Researcher: How does a nanobody grip a surface where exposed hydrocarbon lies among charged side chains, mostly glutamates, that are costly to strip of water? That is the problem at this site on a bacterial four helix bundle protein.

The target sequence is: MTQPSSKYDLEERTAQFGESVIILCRTIKQDSICSPIINQLIRSATSIGANYSEANAASSRKDFSNKIFICKKEAQETRHWLRMLRTALPSLAEPPEPIVSECQELTLIFQKITSSLRQNTGTLKIDKLKI

The starting nanobody is: QVQLVESGGGLVQAGGSLRLSCAASESISSFKTMGWFRQAPGPEREFVATIRLSRGSTYYRNSVKGRFTISRDNAKNTVYLQMNNMKPEDTAVYYCAALGRGIYFPVDSANYWGQGTQVTVSS

Folding the sequences together gives this model.
């Protein structure tokens, strides 16, 4: 089923990010250096959306906040593994740029959500954050 | 069935400019990403530029950064590639492509392709 277009659908956005990382990794010839990096990259990148989906099912504000902190952690870790991958495969400099840029945007989105939760516990709305 | 039609190709002298257009048969807002690829005789198709249609973010092959600009006009269902300061190595068939999902755009992940338009840069 095709999901309707929505500029505020963070669940779909994080899922598509994970998919894009999988597609990138399928283009890479495996070797003993790249394989461990790819394993970590796929785990962390796909975990962003998985944890955000859990946040959307949260039973309390505290549960939601905990899941969002995990999303932020996984996004920051994904940035690290993307940097390691570029070092291991310098020939990939051009293909990863949209993924690197999106990972940074997701990191900032989750950072804004976590900051807003700490400052103003009753007023956070996803649509207040430009995404 | 989505159709993409490129136009604007032709012959240009080195240092010159061309503007390519890619008209889509339906609203381009229904795609996640659109872009331009090119193929010189012999080599594989290569990425040139992409635009993320929801936010307008653009990404470029390193060799074209600063010379080429991708843009869109949602009202005309058209994506453009402005090519300035052209070099002989830019000579290729240029293809418009669209991706319904995702933001990473290797050649084999595109859902829709145009027929291509020849661009030739004379020295």
């Amino acid at each position: 089923m095709t999901q309707p277009s929505s500029k505020y659908d963070l669940e779909e956005r994080t899922a598509q990010f994970g998919e894009s990382v999988i597609i990138l990794c399928r283009t890479i010839k495996q070797d003993s250096i790249c394989s461990p990096i790819i394993n970590q990259l796929i785990r962390s990148a796909t975990s962003i959306g998985a944890n955000y989906s859990e946040a959307n099912a949260a039973s309390s504000r505290k549960d939601f906040s905990n899941k969002i902190f995990i999303c932020k952690k996984e996004a920051q870790e994904t940035r690290h593994w993307l940097r390691m991958l570029r070092t291991a495969l310098p020939s990939l400099a051009e293909p990863p740029e949209p993924i690197v840029s999106e990972c940074q945007e997701l990191t900032l989105i989750f950072q804004k959500i976590t900051s807003s939760l700490r400052q103003n516990t009753g007023t956070l709305k996803i649509d207040k954050l430009k995404i | 069935q989505v159709q993409l039609v490129e136009s604007g190709g032709g012959l240009v002298q080195a240092g010159g400019s061309l503007r390519l257009s890619c008209a889509a048969s339906e609203s381009i807002s229904s795609f996640k990403t659109m872009g331009w690829f090119r193929q010189a005789p012999g080599p594989e198709r290569e990425f040139v530029a992409t635009i993320r249609l929801s936010r307008g973010s653009t990404y470029y092959r390193n060799s074209v950064k600063g010379r080429f600009t991708i843009s869109r006009d949602n009202a005309k269902n058209t994506v453009y590639l402005q090519m300035n300061n052209m070099k002989p190595e830019d000579t290729a068939v240029y293809y418009c492509a669209a991706l319904g999902r995702g933001i990473y755009f290797p050649v084999d992940s595109a859902n829709y392709w145009g027929q291509g338009t020849q661009v030739t840069v004379s020295s």

Modeller: Every structure and outcome here is a prediction, with no measured affinity behind it. Numbering runs sequentially along each chain, without an antibody scheme. Each candidate mutates the best nanobody so far, the incumbent, and is compared with it. The starting design has no reliably placed complex.

Researcher: What comes of Tyr59His in CDR2 with Ile103Glu in CDR3?

Modeller: The pair is predicted to bind worse, so the starting design stays. Neither version docks convincingly, leaving no contacts to explain the result. An added carboxylate could be unwelcome on so acidic a surface, but that is only an inference.

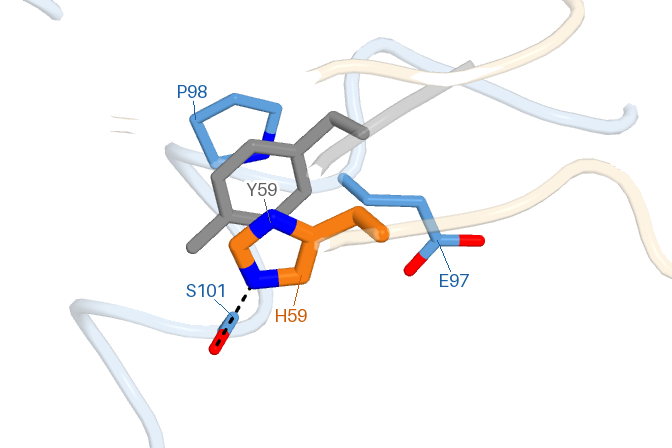
Tyr59His near target Glu97, Pro98 and Ser101, with the old side chain gray, the new one orange and target residues blue. Here and below, any dashes link polar atoms that lie close in one sampled model; a bond that most other predictions lack is treated as absent in the text.

Researcher: And Ile103Pro with Pro106Val, both in CDR3?

Modeller: Predicted binding is reduced, and neither mutation is kept. Moving a proline changes where the loop's backbone is constrained, but with no trustworthy placement before or after, the cause is unclear.

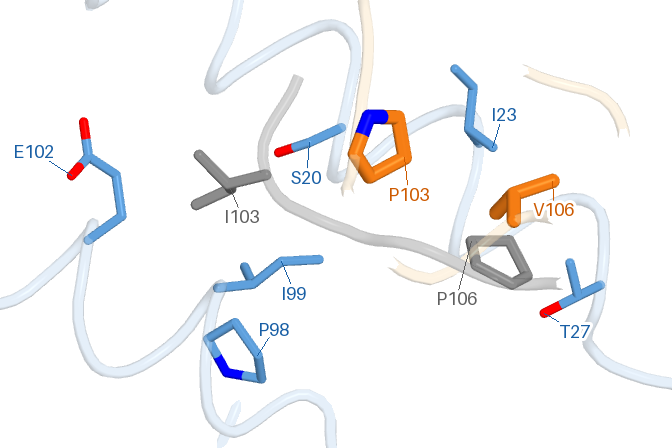
Ile103Pro and Pro106Val, with target Ser20, Ile23, Pro98 and Ile99.

Researcher: What about Arg52Ile in CDR2, with Ile103Val and Pro106Ser?

Modeller: This candidate is predicted to bind better and becomes the incumbent. A defined complex appears, in which the nanobody's Val103 rests against target Pro98, Ile99 and Glu102 while its backbone hydrogen-bonds to target Ser20. A compact, branched side chain plausibly suits that spot. The new Ile52 and Ser106 make no lasting contact, but they could influence loop shape, so the credit cannot be divided.

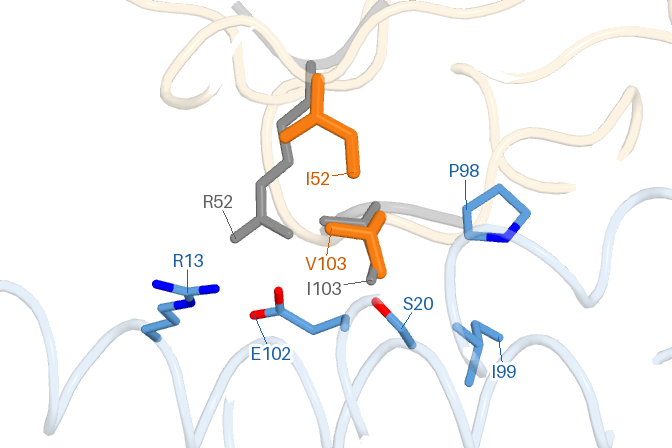
Ile103Val and Arg52Ile, with target Arg13, Ser20, Pro98, Ile99 and Glu102.

Researcher: How do Val103Pro, Tyr104Phe and Asp108His fare in CDR3?

Modeller: They are predicted to destabilize the complex severely and are dropped. In the incumbent, Tyr104 lies across target Ser20, Ile23, Leu24 and Ile99, and Asp108 just grazes target Thr27. The candidate has no dependable placement. Proline lacks a backbone NH and restricts the chain, which might disturb the fit around target Ser20, though no mutation is isolated.

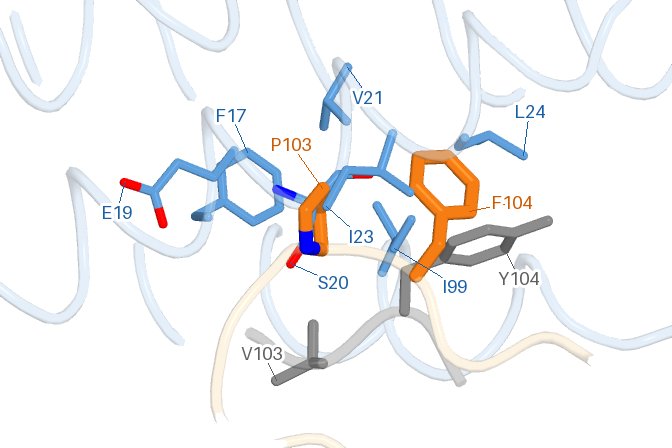
Tyr104Phe and Val103Pro laid onto the earlier design's pose, with target Ser20, Ile23, Leu24 and Ile99.

Researcher: What does Tyr104Met do alone?

Modeller: It is expected to hurt, so tyrosine stays. Without the ring that covered target Ile23, Leu24 and Ile99, the docking becomes uncertain. Methionine is hydrophobic but slim and flexible, suggesting that this patch prefers a broad, rigid face.

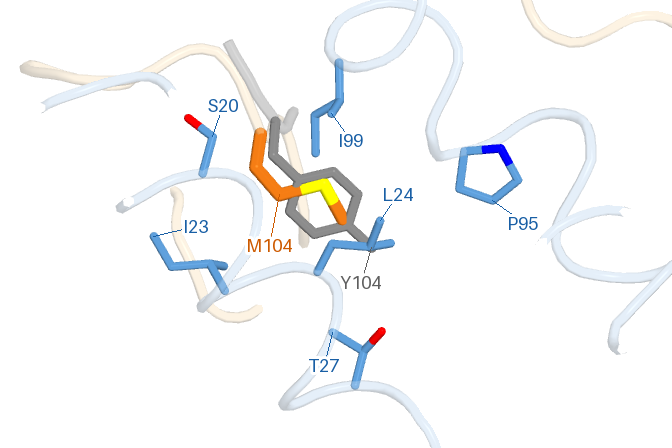
Tyr104Met, with target Ser20, Ile23, Leu24 and Ile99.

Researcher: And its CDR3 neighbour, Phe105Tyr?

Modeller: That is predicted to be very damaging and is not kept. The nanobody's Phe105 has no consistent contact with the target, yet one added hydroxyl leaves the complex unresolved. The contacts do not explain this.

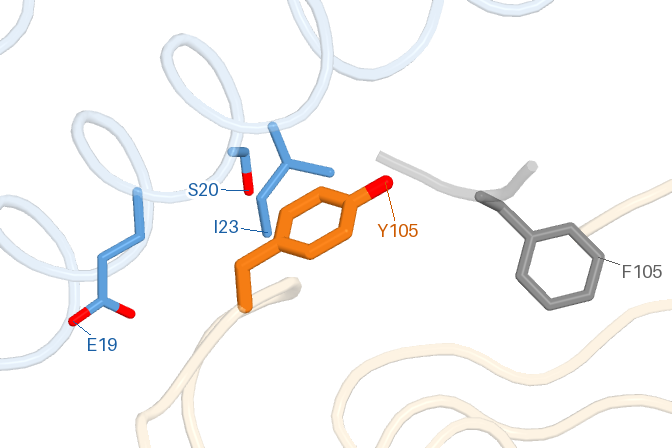
Phe105Tyr laid onto the earlier design's pose, with target Glu19, Ser20 and Ile23.

Researcher: What happens with Leu99His, near the start of CDR3?

Modeller: Predicted binding is improved, and histidine is carried forward. Leucine had no persistent target contact, and histidine only brushes target Ile23. Elsewhere, the nanobody's Asn62 gains packing and a hydrogen bond with target Glu94, and its Lys65 forms a salt bridge with target Glu97. Meanwhile its Gly102 loses a backbone hydrogen bond to target Gln16, and its Tyr104 leaves target Ser20. The benefit may be indirect, through a shift in how the nanobody sits.

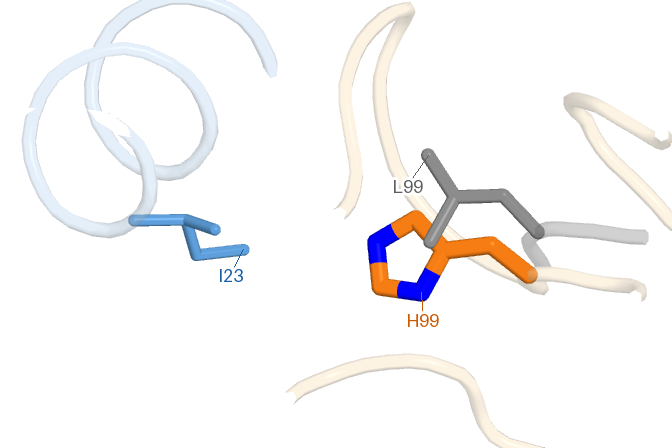
Leu99His, with target Ile23.

Researcher: In CDR1, what of Phe31Leu with Lys32Gly?

Modeller: Together they are predicted to bind much worse, and the incumbent stands. Its Phe31 makes no regular target contact and its Lys32 only skims target Gln16, yet the candidate cannot be placed reliably. Such sparse contacts explain little. Losing a ring and introducing a flexible glycine might loosen the loop.

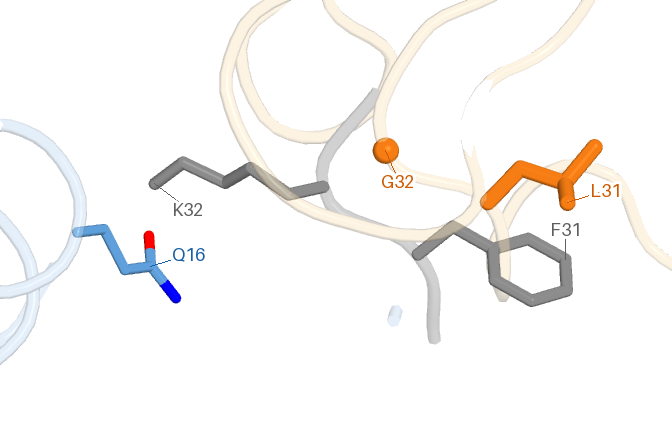
Lys32Gly and Phe31Leu, with target Gln16.

Researcher: How about Arg55Tyr in CDR2, with Arg101Gly and Ser106Asp in CDR3?

Modeller: These are expected to hurt badly, so none is retained. The incumbent's Arg55 forms salt bridges with target Glu102 and Glu105, despite the like charge of target Arg13 nearby. Its Arg101 pairs with target Glu12 and Glu19 and leans on target Gln16, while Ser106 lightly meets target Ile23 and Thr27. Removing both arginines and adding an acid probably spoils the charge match, and no clear binding mode survives.

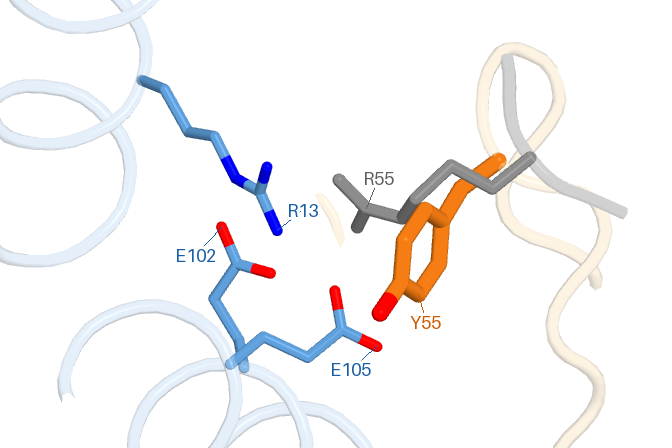
Arg55Tyr laid onto the earlier design's pose, with target Arg13, Glu102 and Glu105.

Researcher: What is the outlook for Tyr59Arg, Gly102Arg and Ser109Phe?

Modeller: Predicted binding is sharply reduced, with no change of incumbent. Its Tyr59 lies against target Glu97, Pro98 and Ser101, hydrogen-bonding to that serine. In its CDR3, Gly102 skirts target Gln16 and Ser20, and Ser109 sits against target Ile23. The candidate finds no convincing position. Bulky replacements may crowd these small CDR3 sites, and extra positive charge evidently does not suffice.

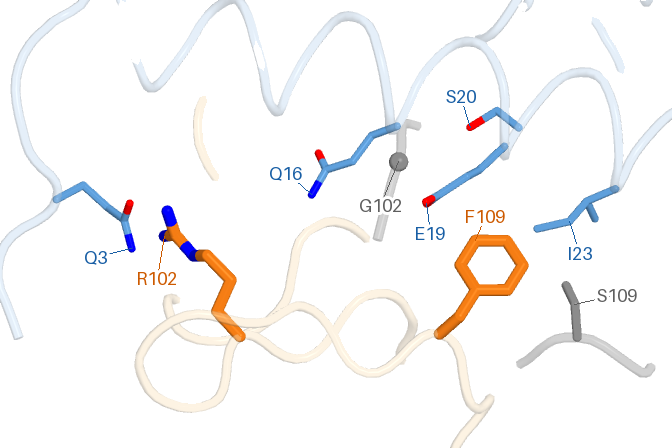
Ser109Phe and Gly102Arg laid onto the earlier design's pose, with target Gln16, Glu19, Ser20 and Ile23.

Researcher: And Tyr104Phe with Phe105Met?

Modeller: The pair is predicted to be advantageous and gives a new incumbent. Tyrosine touched target Ile23, Leu24, Pro95 and Ile99; phenylalanine covers target Ser20, Ile23, Leu24, Glu94 and Ile99. Position 105 trades a glancing contact with target Ile23 for one with target Glu94.

The nanobody's framework Phe47 now meets target Glu94 and Pro95, and Arg101 gains a backbone hydrogen bond to target Gln16. Its Tyr59 stops packing against target Ser101, and its Arg61 and Asn62 lose a salt bridge and a backbone hydrogen bond, respectively, to target Glu94. A ring without a hydroxyl may settle better on the hydrophobic patch, though methionine could also contribute. The earlier setback involving Tyr104Phe therefore probably owed more to its companion mutations.

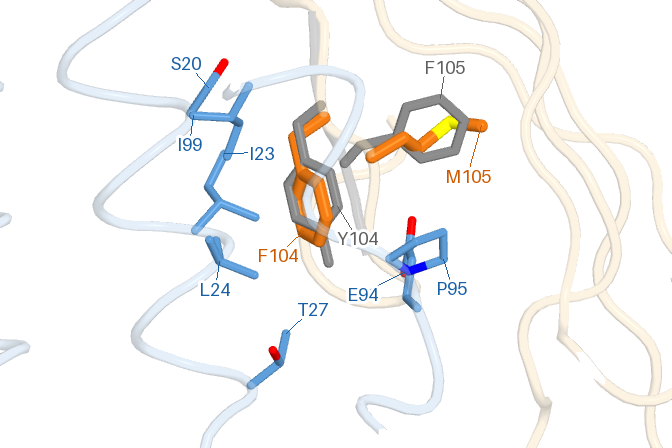
Tyr104Phe and Phe105Met, with target Ser20, Ile23, Leu24, Glu94 and Ile99.

Researcher: What does Asn111Asp do in CDR3?

Modeller: It is predicted to be tolerated, with binding essentially unchanged, so asparagine stays. Neither side chain consistently reaches the target, which probably explains why the extra negative charge matters little.

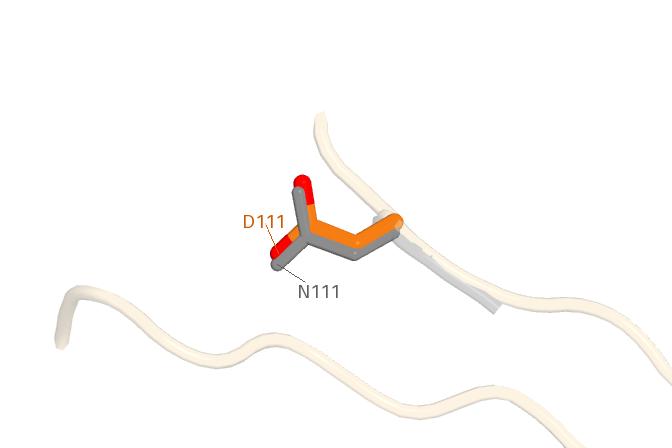
Asn111Asp, with no target residue close enough to be drawn.

Researcher: What about Ser30Asn in CDR1 with Arg55Tyr?

Modeller: That candidate is predicted to bind far worse and is set aside. The nanobody's Ser30 has no stable target contact, whereas its Arg55 pairs with target Glu102. Tyrosine cannot supply that salt bridge, making it the likelier reason the docking becomes unreliable.

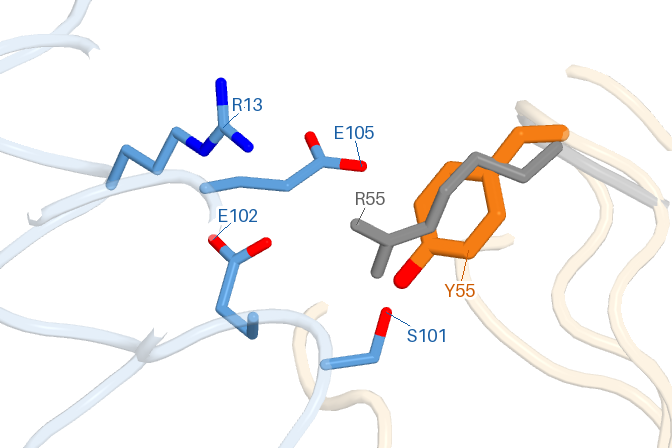
Arg55Tyr laid onto the earlier design's pose, with target Arg13, Glu102 and Glu105.

Researcher: And Tyr59Arg by itself?

Modeller: It is predicted to destabilize the complex greatly, so tyrosine remains. The ring rests on target Glu97 and Pro98, and with arginine there is no well-defined complex. Aromatic rings stack well against proline, and that fit seems to matter more than offering the glutamate an opposite charge.

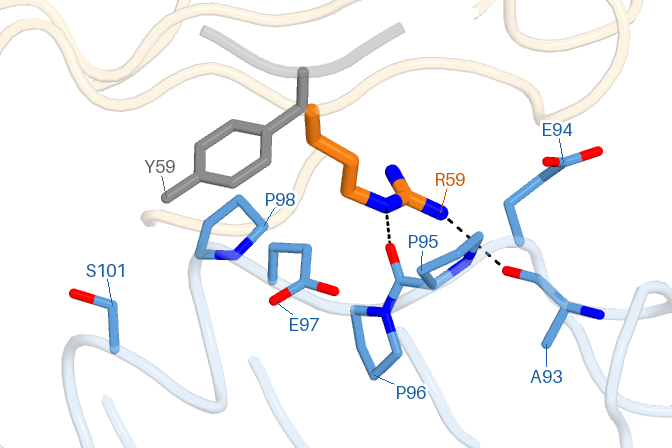
Tyr59Arg, with target Glu94, Glu97, Pro98 and Ser101.

Researcher: How does Arg55Leu with Ser109Asp come out?

Modeller: Predicted binding is heavily reduced, and both are discarded. Leucine forfeits the salt bridge to target Glu102, while aspartate puts a charge where serine met hydrophobic target Ile23. Either could account for the loss of a credible pose. Relieving the like-charge pairing with target Arg13 apparently does not compensate.

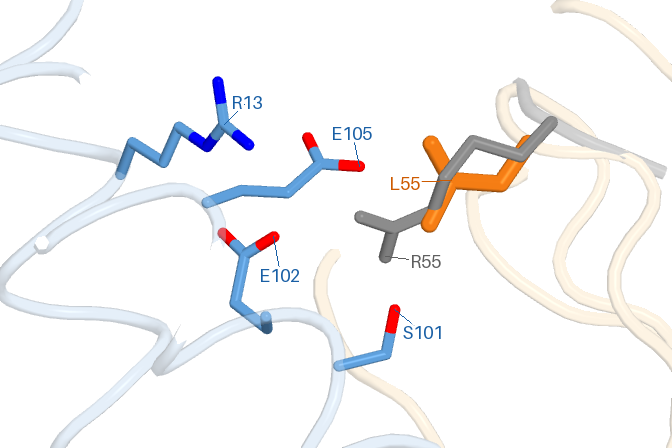
Arg55Leu laid onto the earlier design's pose, with target Arg13, Glu102 and Glu105.

Researcher: What of Ser30Arg with Tyr59His?

Modeller: They are predicted to be strongly damaging, and the incumbent holds. Histidine still lies against target Glu97 and Pro98, position 30 still makes no firm contact, and the nanobody's Ile52 even gains contact with target Pro98. These contacts do not account for the drop. A smaller, more polar ring may cover the proline less well, but Ser30Arg cannot be excluded.

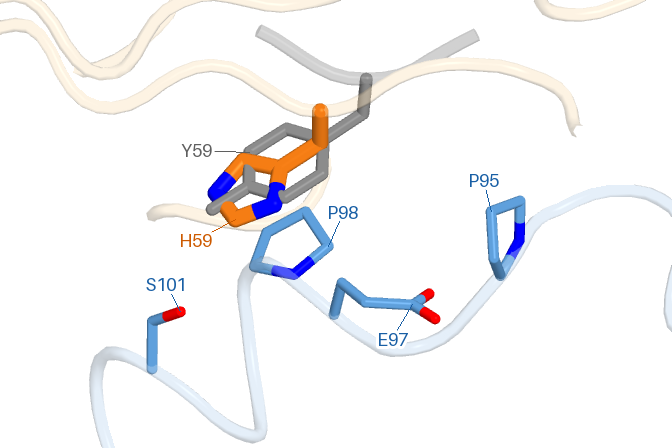
Tyr59His, with target Pro95, Glu97, Pro98 and Ser101.

Researcher: And Phe104Tyr with Ser106Thr?

Modeller: The combination is expected to hurt and is not adopted. Tyrosine keeps the packing against target Ser20, Ile23, Leu24 and Ile99, and hydrogen-bonds to the backbone of target Glu94. Threonine presses against that glutamate, where serine only grazed it and target Ile23 and Thr27. The new bond may not repay the cost of taking a hydroxyl out of water, or threonine may shift the loop.

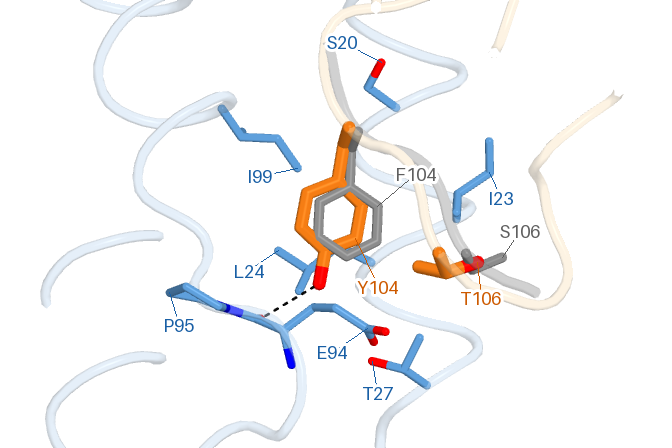
Phe104Tyr and Ser106Thr, with target Ile23, Leu24, Glu94 and Ile99.

Researcher: Which design is best overall?

Modeller: The one carrying Arg52Ile, Leu99His, Ile103Val, Tyr104Phe, Phe105Met and Pro106Ser. It is predicted to bind far better than the start, with a confidently modelled interface.

Its sequence is: QVQLVESGGGLVQAGGSLRLSCAASESISSFKTMGWFRQAPGPEREFVATIILSRGSTYYRNSVKGRFTISRDNAKNTVYLQMNNMKPEDTAVYYCAAHGRGVFMSVDSANYWGQGTQVTVSS

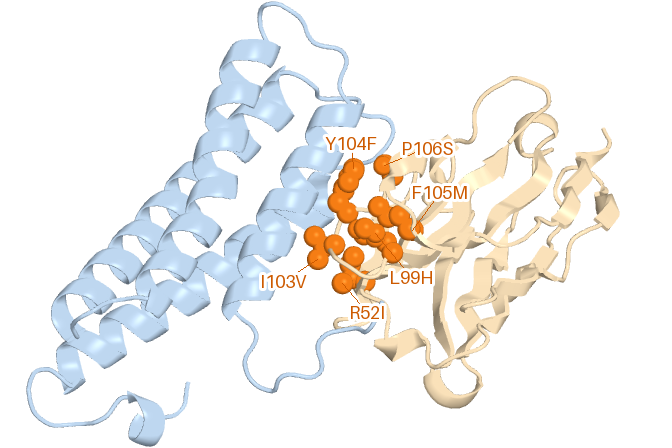
The whole final complex, with the target pale blue, the binder pale orange and side chains that differ from the start as orange spheres.

Researcher: What does this target want from a binder?

Modeller: The predictions favor a hydrophobic centre flanked by well-placed positive charges. On the nanobody, that means an aromatic ring at 104, probably best as phenylalanine, over target Ile23, Leu24 and Ile99, and compact Val103 against target Pro98 and Ile99. Its Tyr59 covers target Glu97 and Pro98, Phe47 meets target Glu94 and Pro95, and small Ser109 fits beside target Ile23. Around these, its Arg55 pairs with target Glu102, Arg101 with target Glu12 and Glu19, and Lys32 hydrogen-bonds to target Gln16.

Single mutations argue against arginine at nanobody position 59, methionine at 104 and tyrosine at 105. Less certainly, because they came in combinations, the predictions disfavor removing Arg55 or Arg101, proline or glutamate at 103, bulk at 102, and bulk or negative charge at 109. They also favor care with residues that hardly touch the target, such as His99 and Met105, since these may shape the loop that does.